Designing a minibinder for a putative restriction endonuclease domain from Aquisphaera

The binder covers a patch near the target's N-terminus, made up of an extended loop, a short helix with the loop that follows it, and neighbouring strands. The patch mixes hydrophobic side chains with charged ones. The target is a putative restriction endonuclease domain-containing protein from Aquisphaera, and the binder is a 71-residue miniprotein.

Target sequence: MRKIVPFRLDVAGYDALDAAGTFADRRVELLNGLLVMMTTGPAHDNAVTVLGDLLEGLLPKDDWTVREEKPLVLSRHWKPIPDLVVLRGPRARYARRTPDRHDVALVVEVSDTTYPKDSGPKRRAYSRAGIREYWIIDLARRVVEIHIAGAQGLGLHATIAEHGPIPLRLDDIDFEPIPTDELFP

Starting binder: DEAFEFIIRRRGKVFRALVKVLKKQARENGRDKEYIKEALKELLKQFSRNNDGFFDFDSDLPALLDFIDFD

Predicted complex (target, then binder):
Amino acid sequence: MRKIVPFRLDVAGYDALDAAGTFADRRVELLNGLLVMMTTGPAHDNAVTVLGDLLEGLLPKDDWTVREEKPLVLSRHWKPIPDLVVLRGPRARYARRTPDRHDVALVVEVSDTTYPKDSGPKRRAYSRAGIREYWIIDLARRVVEIHIAGAQGLGLHATIAEHGPIPLRLDDIDFEPIPTDELFP
Amino acid sequence: DEAFEFIIRRRGKVFRALVKVLKKQARENGRDKEYIKEALKELLKQFSRNNDGFFDFDSDLPALLDFIDFD
């Protein structure tokens, strides 16, 4: 009996399906060649919006772009829709192209029931893509996990408890810390 | 062919996009038509699951595979 090689849809195939209207108004991630539909709830959506507002208030718009729930090309079989990313450069840089792994200074995922996916396969995919800083906002535990690239890829560097500030460091530039009180109302 | 046309019309744009993507990706990787058939089967199952049953390709899949020209 021959071993079946699993089919993995690539980004070009995903883009062709998207262009044909296959996903309609749904947000669908390509994760290891699998089509995964995004669903979110009020607490998740609030945390994304609050963090987005805080980052927009702190980061110079000429140097940094904050994007919420937009596609990111990591590799041939990986095109996630991270809850939030900080990209290098102004918004105009991305007006006509999808950002890829080389544009990214920070990836953030807000986890409700999705923590195993965000701490496992997504973390490993971001790590393989060379993402150097990755945050998981864990709504159930009310903490922020900061993962930083080291010799063995992205690893847990710190866990910020409720009420503690999140250190914000992009390309070795320190910014004002981010308060966590509004992330976990 | 009337049955085939009804199936294609009801799921036409989605199904045609899937077949087109699979043929292109298989051609680029030097894969034969049996690989395309297995990949189509798998992709339709993924799409059906990920759309909360919006499309039920499992009930139509054998008939659809019989009508597709993979050459």
């Amino acid at each position: 009996m021959r071993k079946i090689v699993p089919f993995r849809l690539d980004v070009a195939g995903y883009d062709a399906l998207d262009a044909a209207g296959t996903f309609a108004d749904r947000r669908v991630e390509l994760l290891n060649g699998l089509l995964v539909m995004m669903t979110t709830g009020p607490a998740h959506d609030n945390a994304v919006t609050v963090l987005g507002d805080l980052l927009e208030g702190l980061l110079p718009k000429d140097d940094w772009t904050v994007r919420e729930e937009k596609p990111l090309v990591l590799s041939r079989h990986w095109k996630p829709i991270p809850d939030l990313v900080v990209l290098r450069g102004p918004r105009a840089r991305y007006a006509r192209r999808t950002p890829d792994r080389h544009d990214v200074a920070l990836v953030v995922e807000v986890s409700d029931t999705t923590y195993p996916k965000d701490s496992g396969p997504k973390r490993r995919a971001y790590s393989r893509a060379g993402i150097r800083e990755y945050w998981i906002i864990d709504l159930a535990r009310r903490v922020v996990e900061i993962h930083i690239a080291g010799a063995q890829g992205l690893g847990l560097h710190a866990t910020i408890a409720e009420h503690g500030p999140i250190p914000l460091r992009l390309d070795d530039i320190d910014f004002e810390p981010i308060p966590t009180d509004e992330l976990f109302p | 062919d009337e049955a085939f046309e009804f199936i294609i019309r009801r799921r036409g744009k989605v199904f045609r996009a899937l077949v087109k993507v699979l043929k292109k990706q298989a051609r680029e990787n030097g894969r034969d038509k049996e690989y395309i058939k297995e990949a189509l089967k798998e992709l339709l199952k993924q799409f059906s699951r990920n759309n909360d049953g919006f499309f039920d390709f499992d009930s139509d899949l054998p008939a659809l595979l019989d009508f597709i020209d993979f050459d």

Every structure here, and every gain, loss or lack of change in binding, is a computed estimate and not a measurement. Each round makes one or more substitutions in the current lead, the best design so far, and is compared with it.

1. N29E changes Asn29 in the binder's first helix, whose contacts are unknown because the starting design cannot be placed reliably on the target. What is the predicted binding outcome? Binding is predicted to improve greatly. Glu29 forms a salt bridge with the target's Arg76, and this charge pair probably helps fix the helix in place. The design becomes the current lead.

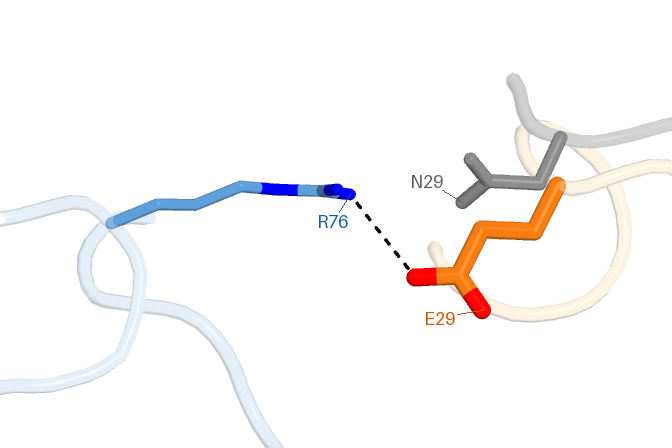
N29E and the target's Arg76, with the old side chain gray, the new one orange and target residues blue. These views use one predicted model apiece and draw its polar contacts as dashes; the text goes by what most predictions agree on, which may be fewer bonds.

2. L18H, R31H, A39Q and F47H come together. On the target, Leu18 rests against Leu17, Arg31 grazes Val5, Ala39 meets Phe7, and Phe47 lies against Thr22 and Phe23. Do these substitutions make the association less stable? Yes, it is predicted to be far less stable. No dependable binding geometry remains. Three nonpolar contact residues turn polar at once, which probably suits this hydrophobic surface poorly, though no single change can be blamed. The lead stays.

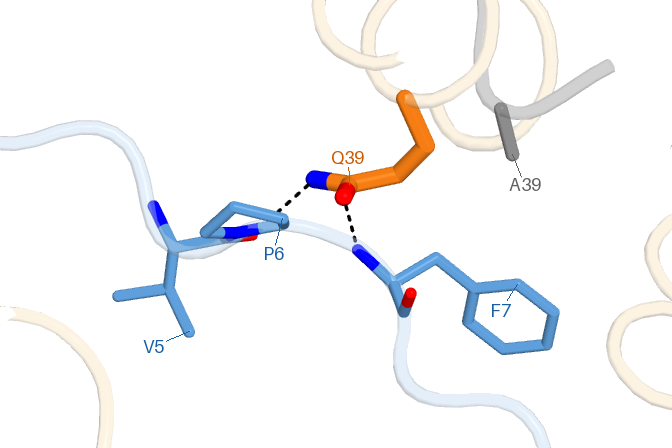
A39Q beside the target's Val5, Pro6 and Phe7.

3. E29K replaces the partner of the target's Arg76, while D52A changes a binder loop residue with no lasting contact. Is the binder weaker or stronger? Much weaker, by prediction. The model no longer settles on a placement. Setting a positive lysine where glutamate paired with arginine is the likely cause, although D52A is not tested separately. Neither is kept.

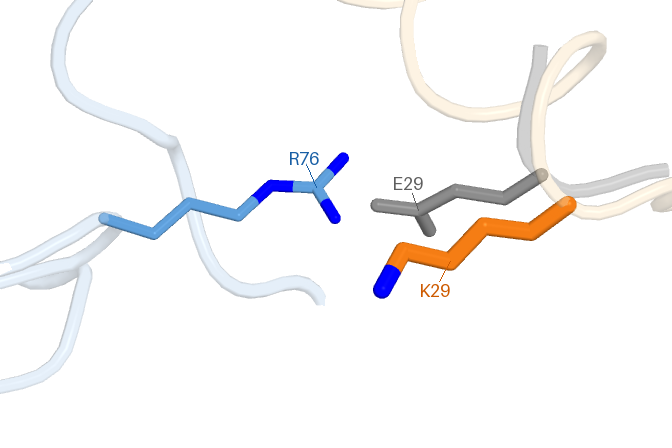
E29K near the target's Arg76.

4. E38Q and N50I both lie in the binder's second helix. Glu38 has no regular partner, and Asn50 hydrogen-bonds to the backbone of the target's Leu35. Is the pair deleterious to binding? No, it is predicted to be advantageous. The binder shifts, and Ile50 nestles against the target's Val28 and Leu35, with a backbone hydrogen bond to Arg26. Gln38 stays out of contact, while binder Glu28 comes near the similarly charged target Asp10. Added hydrophobic packing plausibly explains the gain, but the credit belongs to the pair. Both are carried forward.

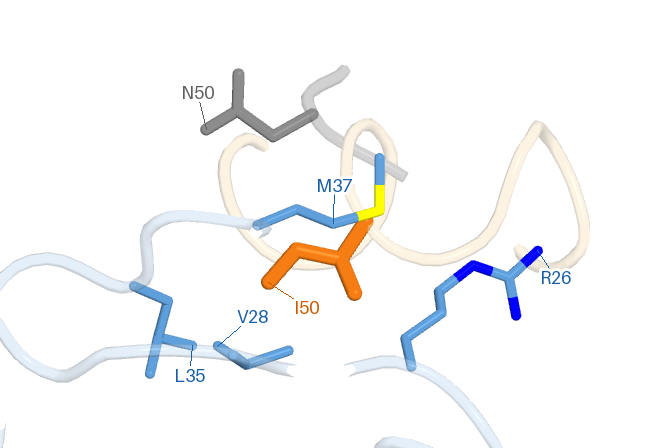
N50I with the target's Arg26, Val28, Leu35 and Met37, the old binder laid onto the new pose.

5. L22R changes a first-helix leucine that sits against the target's Phe7. Does it improve recognition of the target? No, predicted recognition worsens sharply. Arg22 only brushes the target's Phe7, Leu9 and Gly33, and the binder moves. Its Phe54 picks up hydrophobic contacts, but its Gln46 loses both the contact with target Leu34 and the hydrogen bond to the Leu35 backbone. A charged side chain seems a poor fit for this nonpolar spot. Leu22 stays.

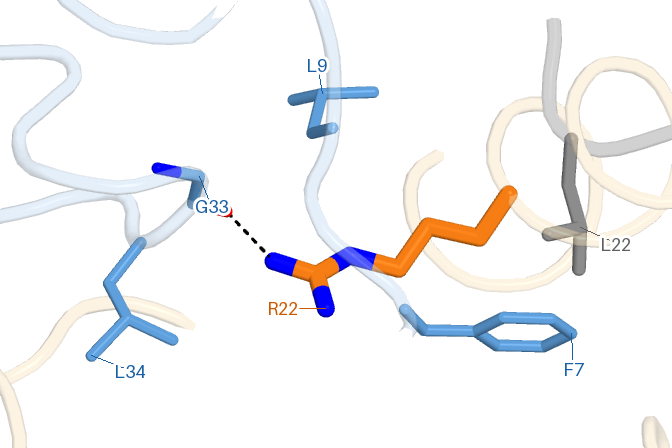
L22R among the target's Phe7, Leu9, Gly33 and Leu34.

6. E29M and F47W are made together. Glu29 pairs with the target's Arg76 while lying close to its negative Asp10, and Phe47 touches its Thr22 and Phe23. How does predicted binding respond? It is severely impaired. In a shifted pose, Met29 meets the target's Phe7 and Trp47 its Leu35. Binder Glu28 takes over the bridge to Arg76, but binder Tyr35 loses Phe7, and the hydrogen bonds from Gln46 and Ile50 disappear. Either the lost charge or the larger ring could be displacing the helices. The lead is unchanged.

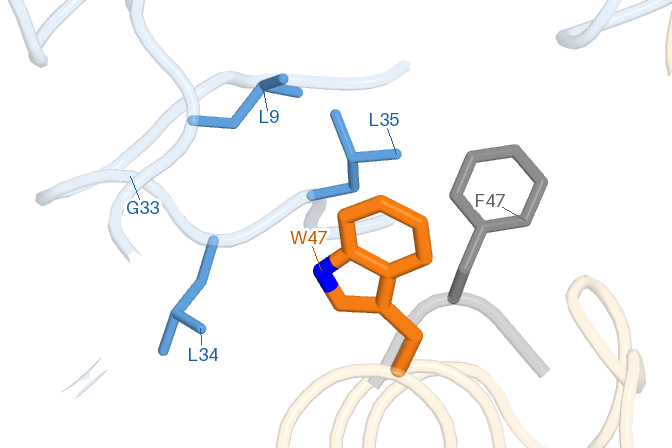
F47W with the target's Leu9, Gly33, Leu34 and Leu35, the old binder laid onto the new pose.

7. Y35K, L43Q, F47I and D52E form the next set. Binder Tyr35 lies against the target's Ile4 and Phe7 and hydrogen-bonds to the backbone of Val5 and Phe7. Leu43 skims target Leu35, Phe47 contacts Thr22 and Phe23, and Asp52 just reaches Arg26. Is the association destabilised? Yes, heavily, according to the prediction. No trustworthy pose emerges. Losing the tyrosine, which supplies both packing and hydrogen bonds, is a reasonable suspect, but it is one change among four. All are discarded.

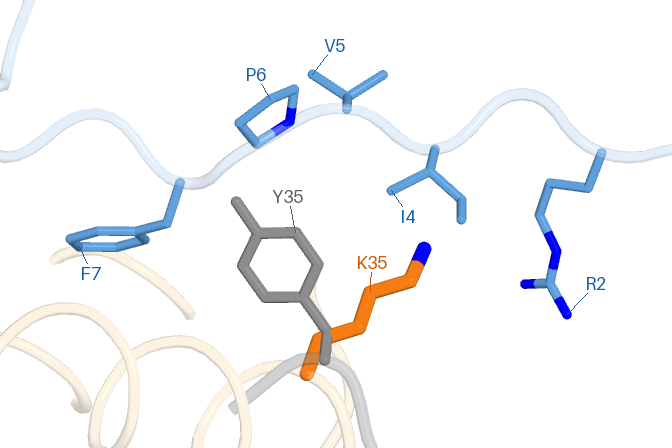
Y35K beside the target's Arg2, Ile4, Val5, Pro6 and Phe7.

8. E29F alone replaces the glutamate that bridges to the target's Arg76 and lies near its Asp10. Weaker or stronger? The prediction is far weaker. Phe29 merely grazes target Val5 as the binder shifts. Binder Glu28 again picks up Arg76, yet Gln25, Tyr35 and Phe47 each lose an interaction. This suggests that the salt bridge sets the binder's alignment when made from position 29, and that the neighbouring glutamate cannot stand in. Glu29 is retained.

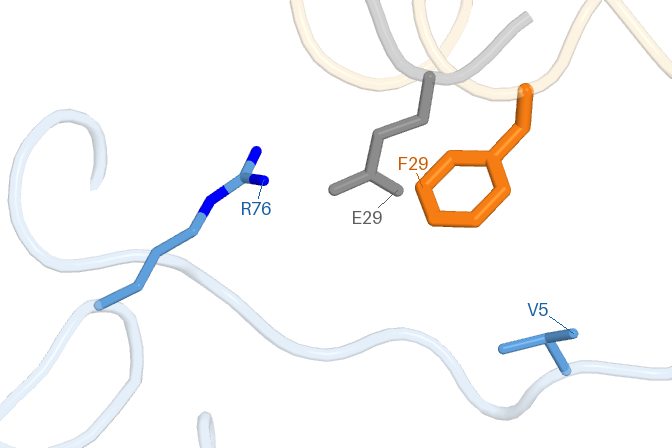
E29F with the target's Val5 and Arg76.

9. R31W alters the loop between the binder's helices, where Arg31 lightly touches the target's Val5. Is it deleterious to binding? Yes, it is predicted to be highly deleterious. Trp31 settles against target Phe7 and the pose moves. Binder Gln25 and Tyr35 both lose Phe7, and Gln25 also loses target Leu9. The bulky ring appears to win its contact at the expense of existing ones. Arg31 stays.

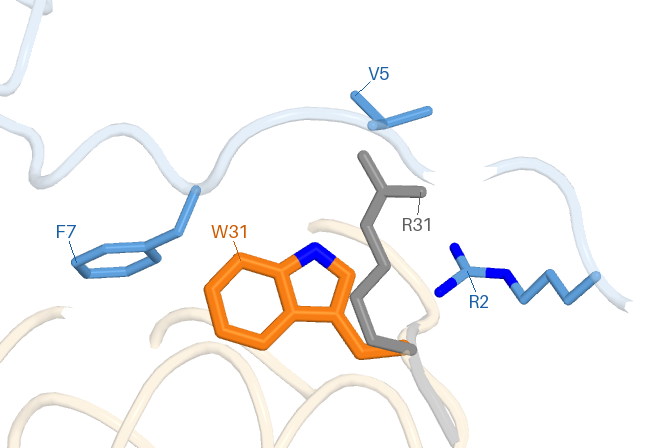
R31W near the target's Arg2, Val5 and Phe7.

10. R10D, L22F, L43M and I50M span both binder helices. On the target, Arg10 brushes Gly21 and Ala24, Leu22 contacts Phe7, Leu43 grazes Leu35, and Ile50 touches Val28 and Leu35 and makes its backbone bond to Arg26. Does recognition improve? No, it is predicted to worsen. The binder moves, its Asp10 makes no lasting contact, and Met50 trades the isoleucine's partners for target Leu34. Phe22 and Met43 both reach target Phe7, which Ala39 loses. Side-chain shape may matter as well as hydrophobicity, though the four effects cannot be separated. The lead stands.

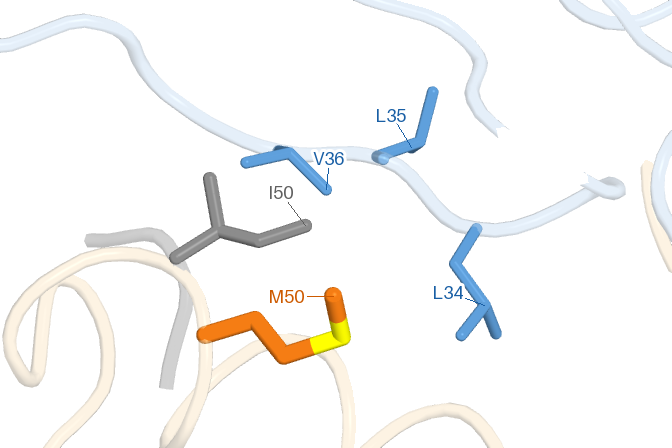
I50M with the target's Leu34, Leu35 and Val36, the old binder laid onto the new pose.

11. A17L and N51V change two lightly engaged binder residues. Ala17, in the first helix, skims the target's Leu17, Ala20 and Thr22, and Asn51, in a loop, skims Thr22 and Arg26. What happens to predicted binding? It is essentially unchanged. The new leucine fits against the target's Leu17, while Val51 holds no contact. A small gain and a small loss may cancel, or neither may matter. The pair is not adopted.

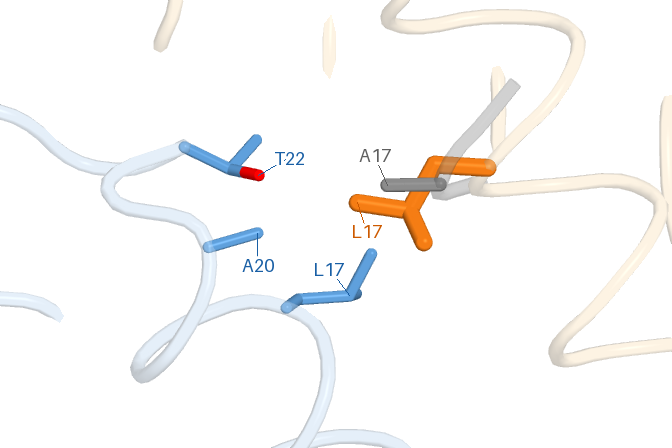
A17L beside the target's Leu17, Ala20 and Thr22.

12. Q25N shortens a first-helix glutamine that lies against the target's Phe7, Leu9 and Asp10 and hydrogen-bonds to the backbone of Arg8 and Asp10. Does the association become less stable? Yes, predicted stability falls steeply. The binder can no longer be positioned with any certainty. Asparagine keeps the amide but is one methylene shorter, so it probably cannot reach the same backbone groups. Gln25 is kept.

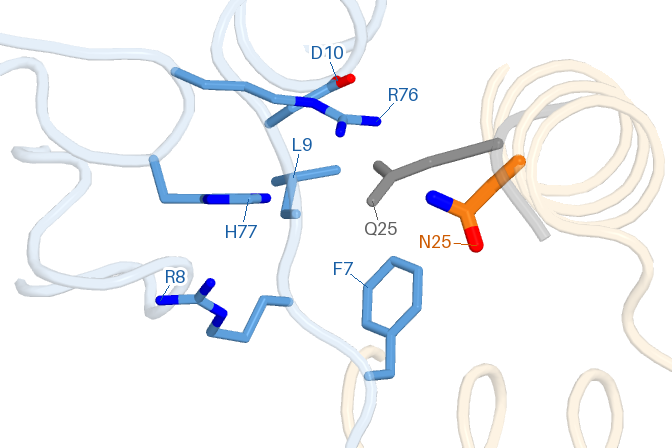
Q25N with the target's Phe7, Arg8, Leu9, Asp10, Arg76 and His77.

13. E28K, K33R, F47V and F54L arrive together. Binder Glu28 sits near the target's negative Asp10, Phe47 contacts its Thr22 and Phe23, and Lys33 and Phe54 have no regular partners. Is this binder weaker or stronger? Stronger, by prediction. Lys28, Arg33 and Leu54 make no lasting contacts, and Val47 keeps Thr22. The pose adjusts so that neither position 28 nor Glu29 has a like-charge encounter with Asp10. Binder Ile50 gives up its hydrogen bond but gains target Phe23, Lys13 meets Ala20, and Tyr35 adds a bond to the Pro6 backbone. Less repulsion and a closer fit may both help, although no substitution is isolated. All four enter the current lead.

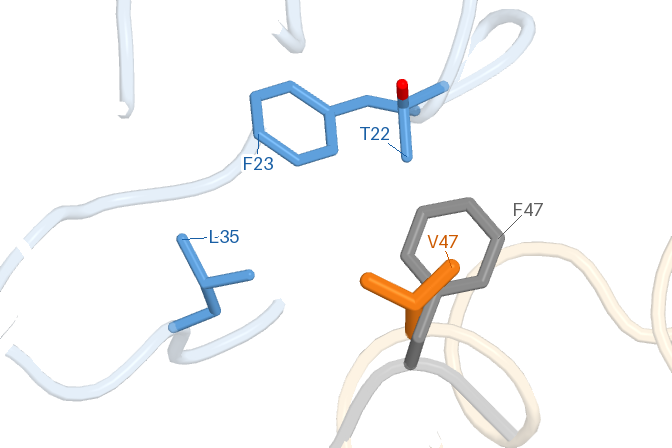
F47V with the target's Thr22, Phe23 and Leu35.

14. D1S changes the binder's first residue, which has no stable contact, and L18F enlarges the leucine resting on the target's Leu17. Are they deleterious to binding? Yes, the prediction says they are. Ser1 stays uninvolved and Phe18 still meets Leu17. Binder Lys28 gains a salt bridge with target Asp10 but also approaches the positive Arg76. These contacts do not clearly explain the loss. Neither change is kept.

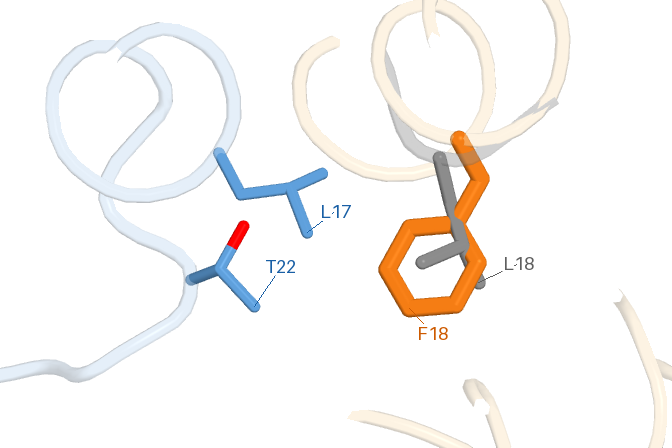
L18F beside the target's Leu17 and Thr22.

15. A17L and L18F enlarge adjacent binder residues. Ala17 grazes the target's Leu17 and Ala20, and Leu18 lies against that same leucine. Do they confer improved recognition? No, predicted recognition declines. Both new side chains contact target Leu17, and Phe18 also reaches Thr22. However, binder Lys13, Val14 and Val21 lose their contacts with this region, and like charges draw together around target Asp10 and Arg76. Extra bulk may prop the helix away. L18F is common to this round and the previous one, which makes it suspect without isolating it. The lead is retained.

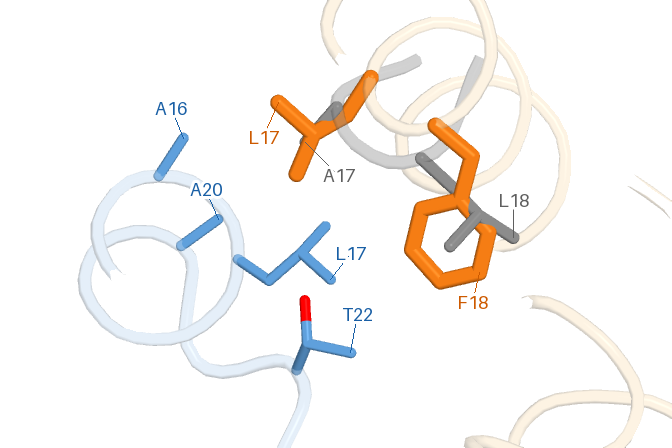
A17L and L18F with the target's Ala16, Leu17, Ala20 and Thr22.

The best design overall comes from round 13 and carries E28K, N29E, K33R, E38Q, F47V, N50I and F54L. It has a confidently modelled interface and is predicted to bind far better than the start.

Final binder: DEAFEFIIRRRGKVFRALVKVLKKQARKEGRDREYIKQALKELLKQVSRINDGLFDFDSDLPALLDFIDFD

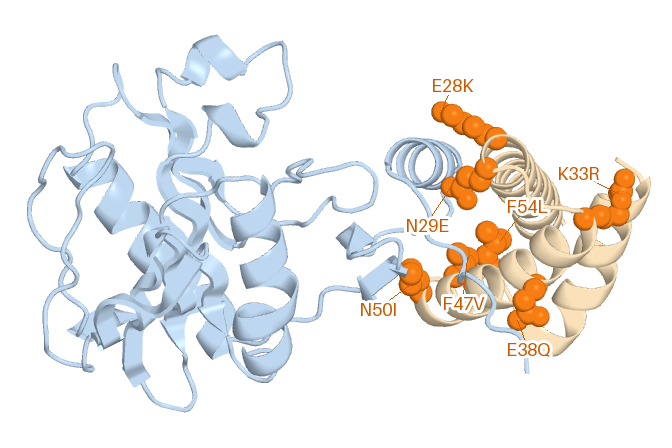
The whole final complex, with the target pale blue, the binder pale orange and side chains that differ from the start as orange spheres.

What does this target want from a binder? The predictions favor three polar anchors: Glu29 to pair with the target's Arg76, a full-length Gln25 to reach the backbone of Arg8 and Asp10, and Tyr35 along the backbone from Val5 to Phe7. Support for the tyrosine rests mainly on its contacts, since it is never changed alone. Binder Gln46 and Asn51 add hydrogen bonds to the backbone of target Leu35 and Thr22.

Around these anchors, the predictions favor small to medium aliphatic side chains. Binder Leu22 and Ala39 cover the target's Phe7, while Leu18, Val21 and Leu43 surround its Leu17. Val14 and Val47 meet its Thr22, and Ile50 fits among its Phe23, Arg26, Val28 and Leu35.

The predictions argue against losing the negative charge at binder position 29, shortening Gln25, putting arginine at 22 or placing tryptophan at 31. On evidence from combined substitutions only, they also disfavor an acid at 28 near the target's Asp10, an aromatic ring at 18, and polar residues at the hydrophobic contacts. A new contact appears to be worth little if it pulls the anchors out of place.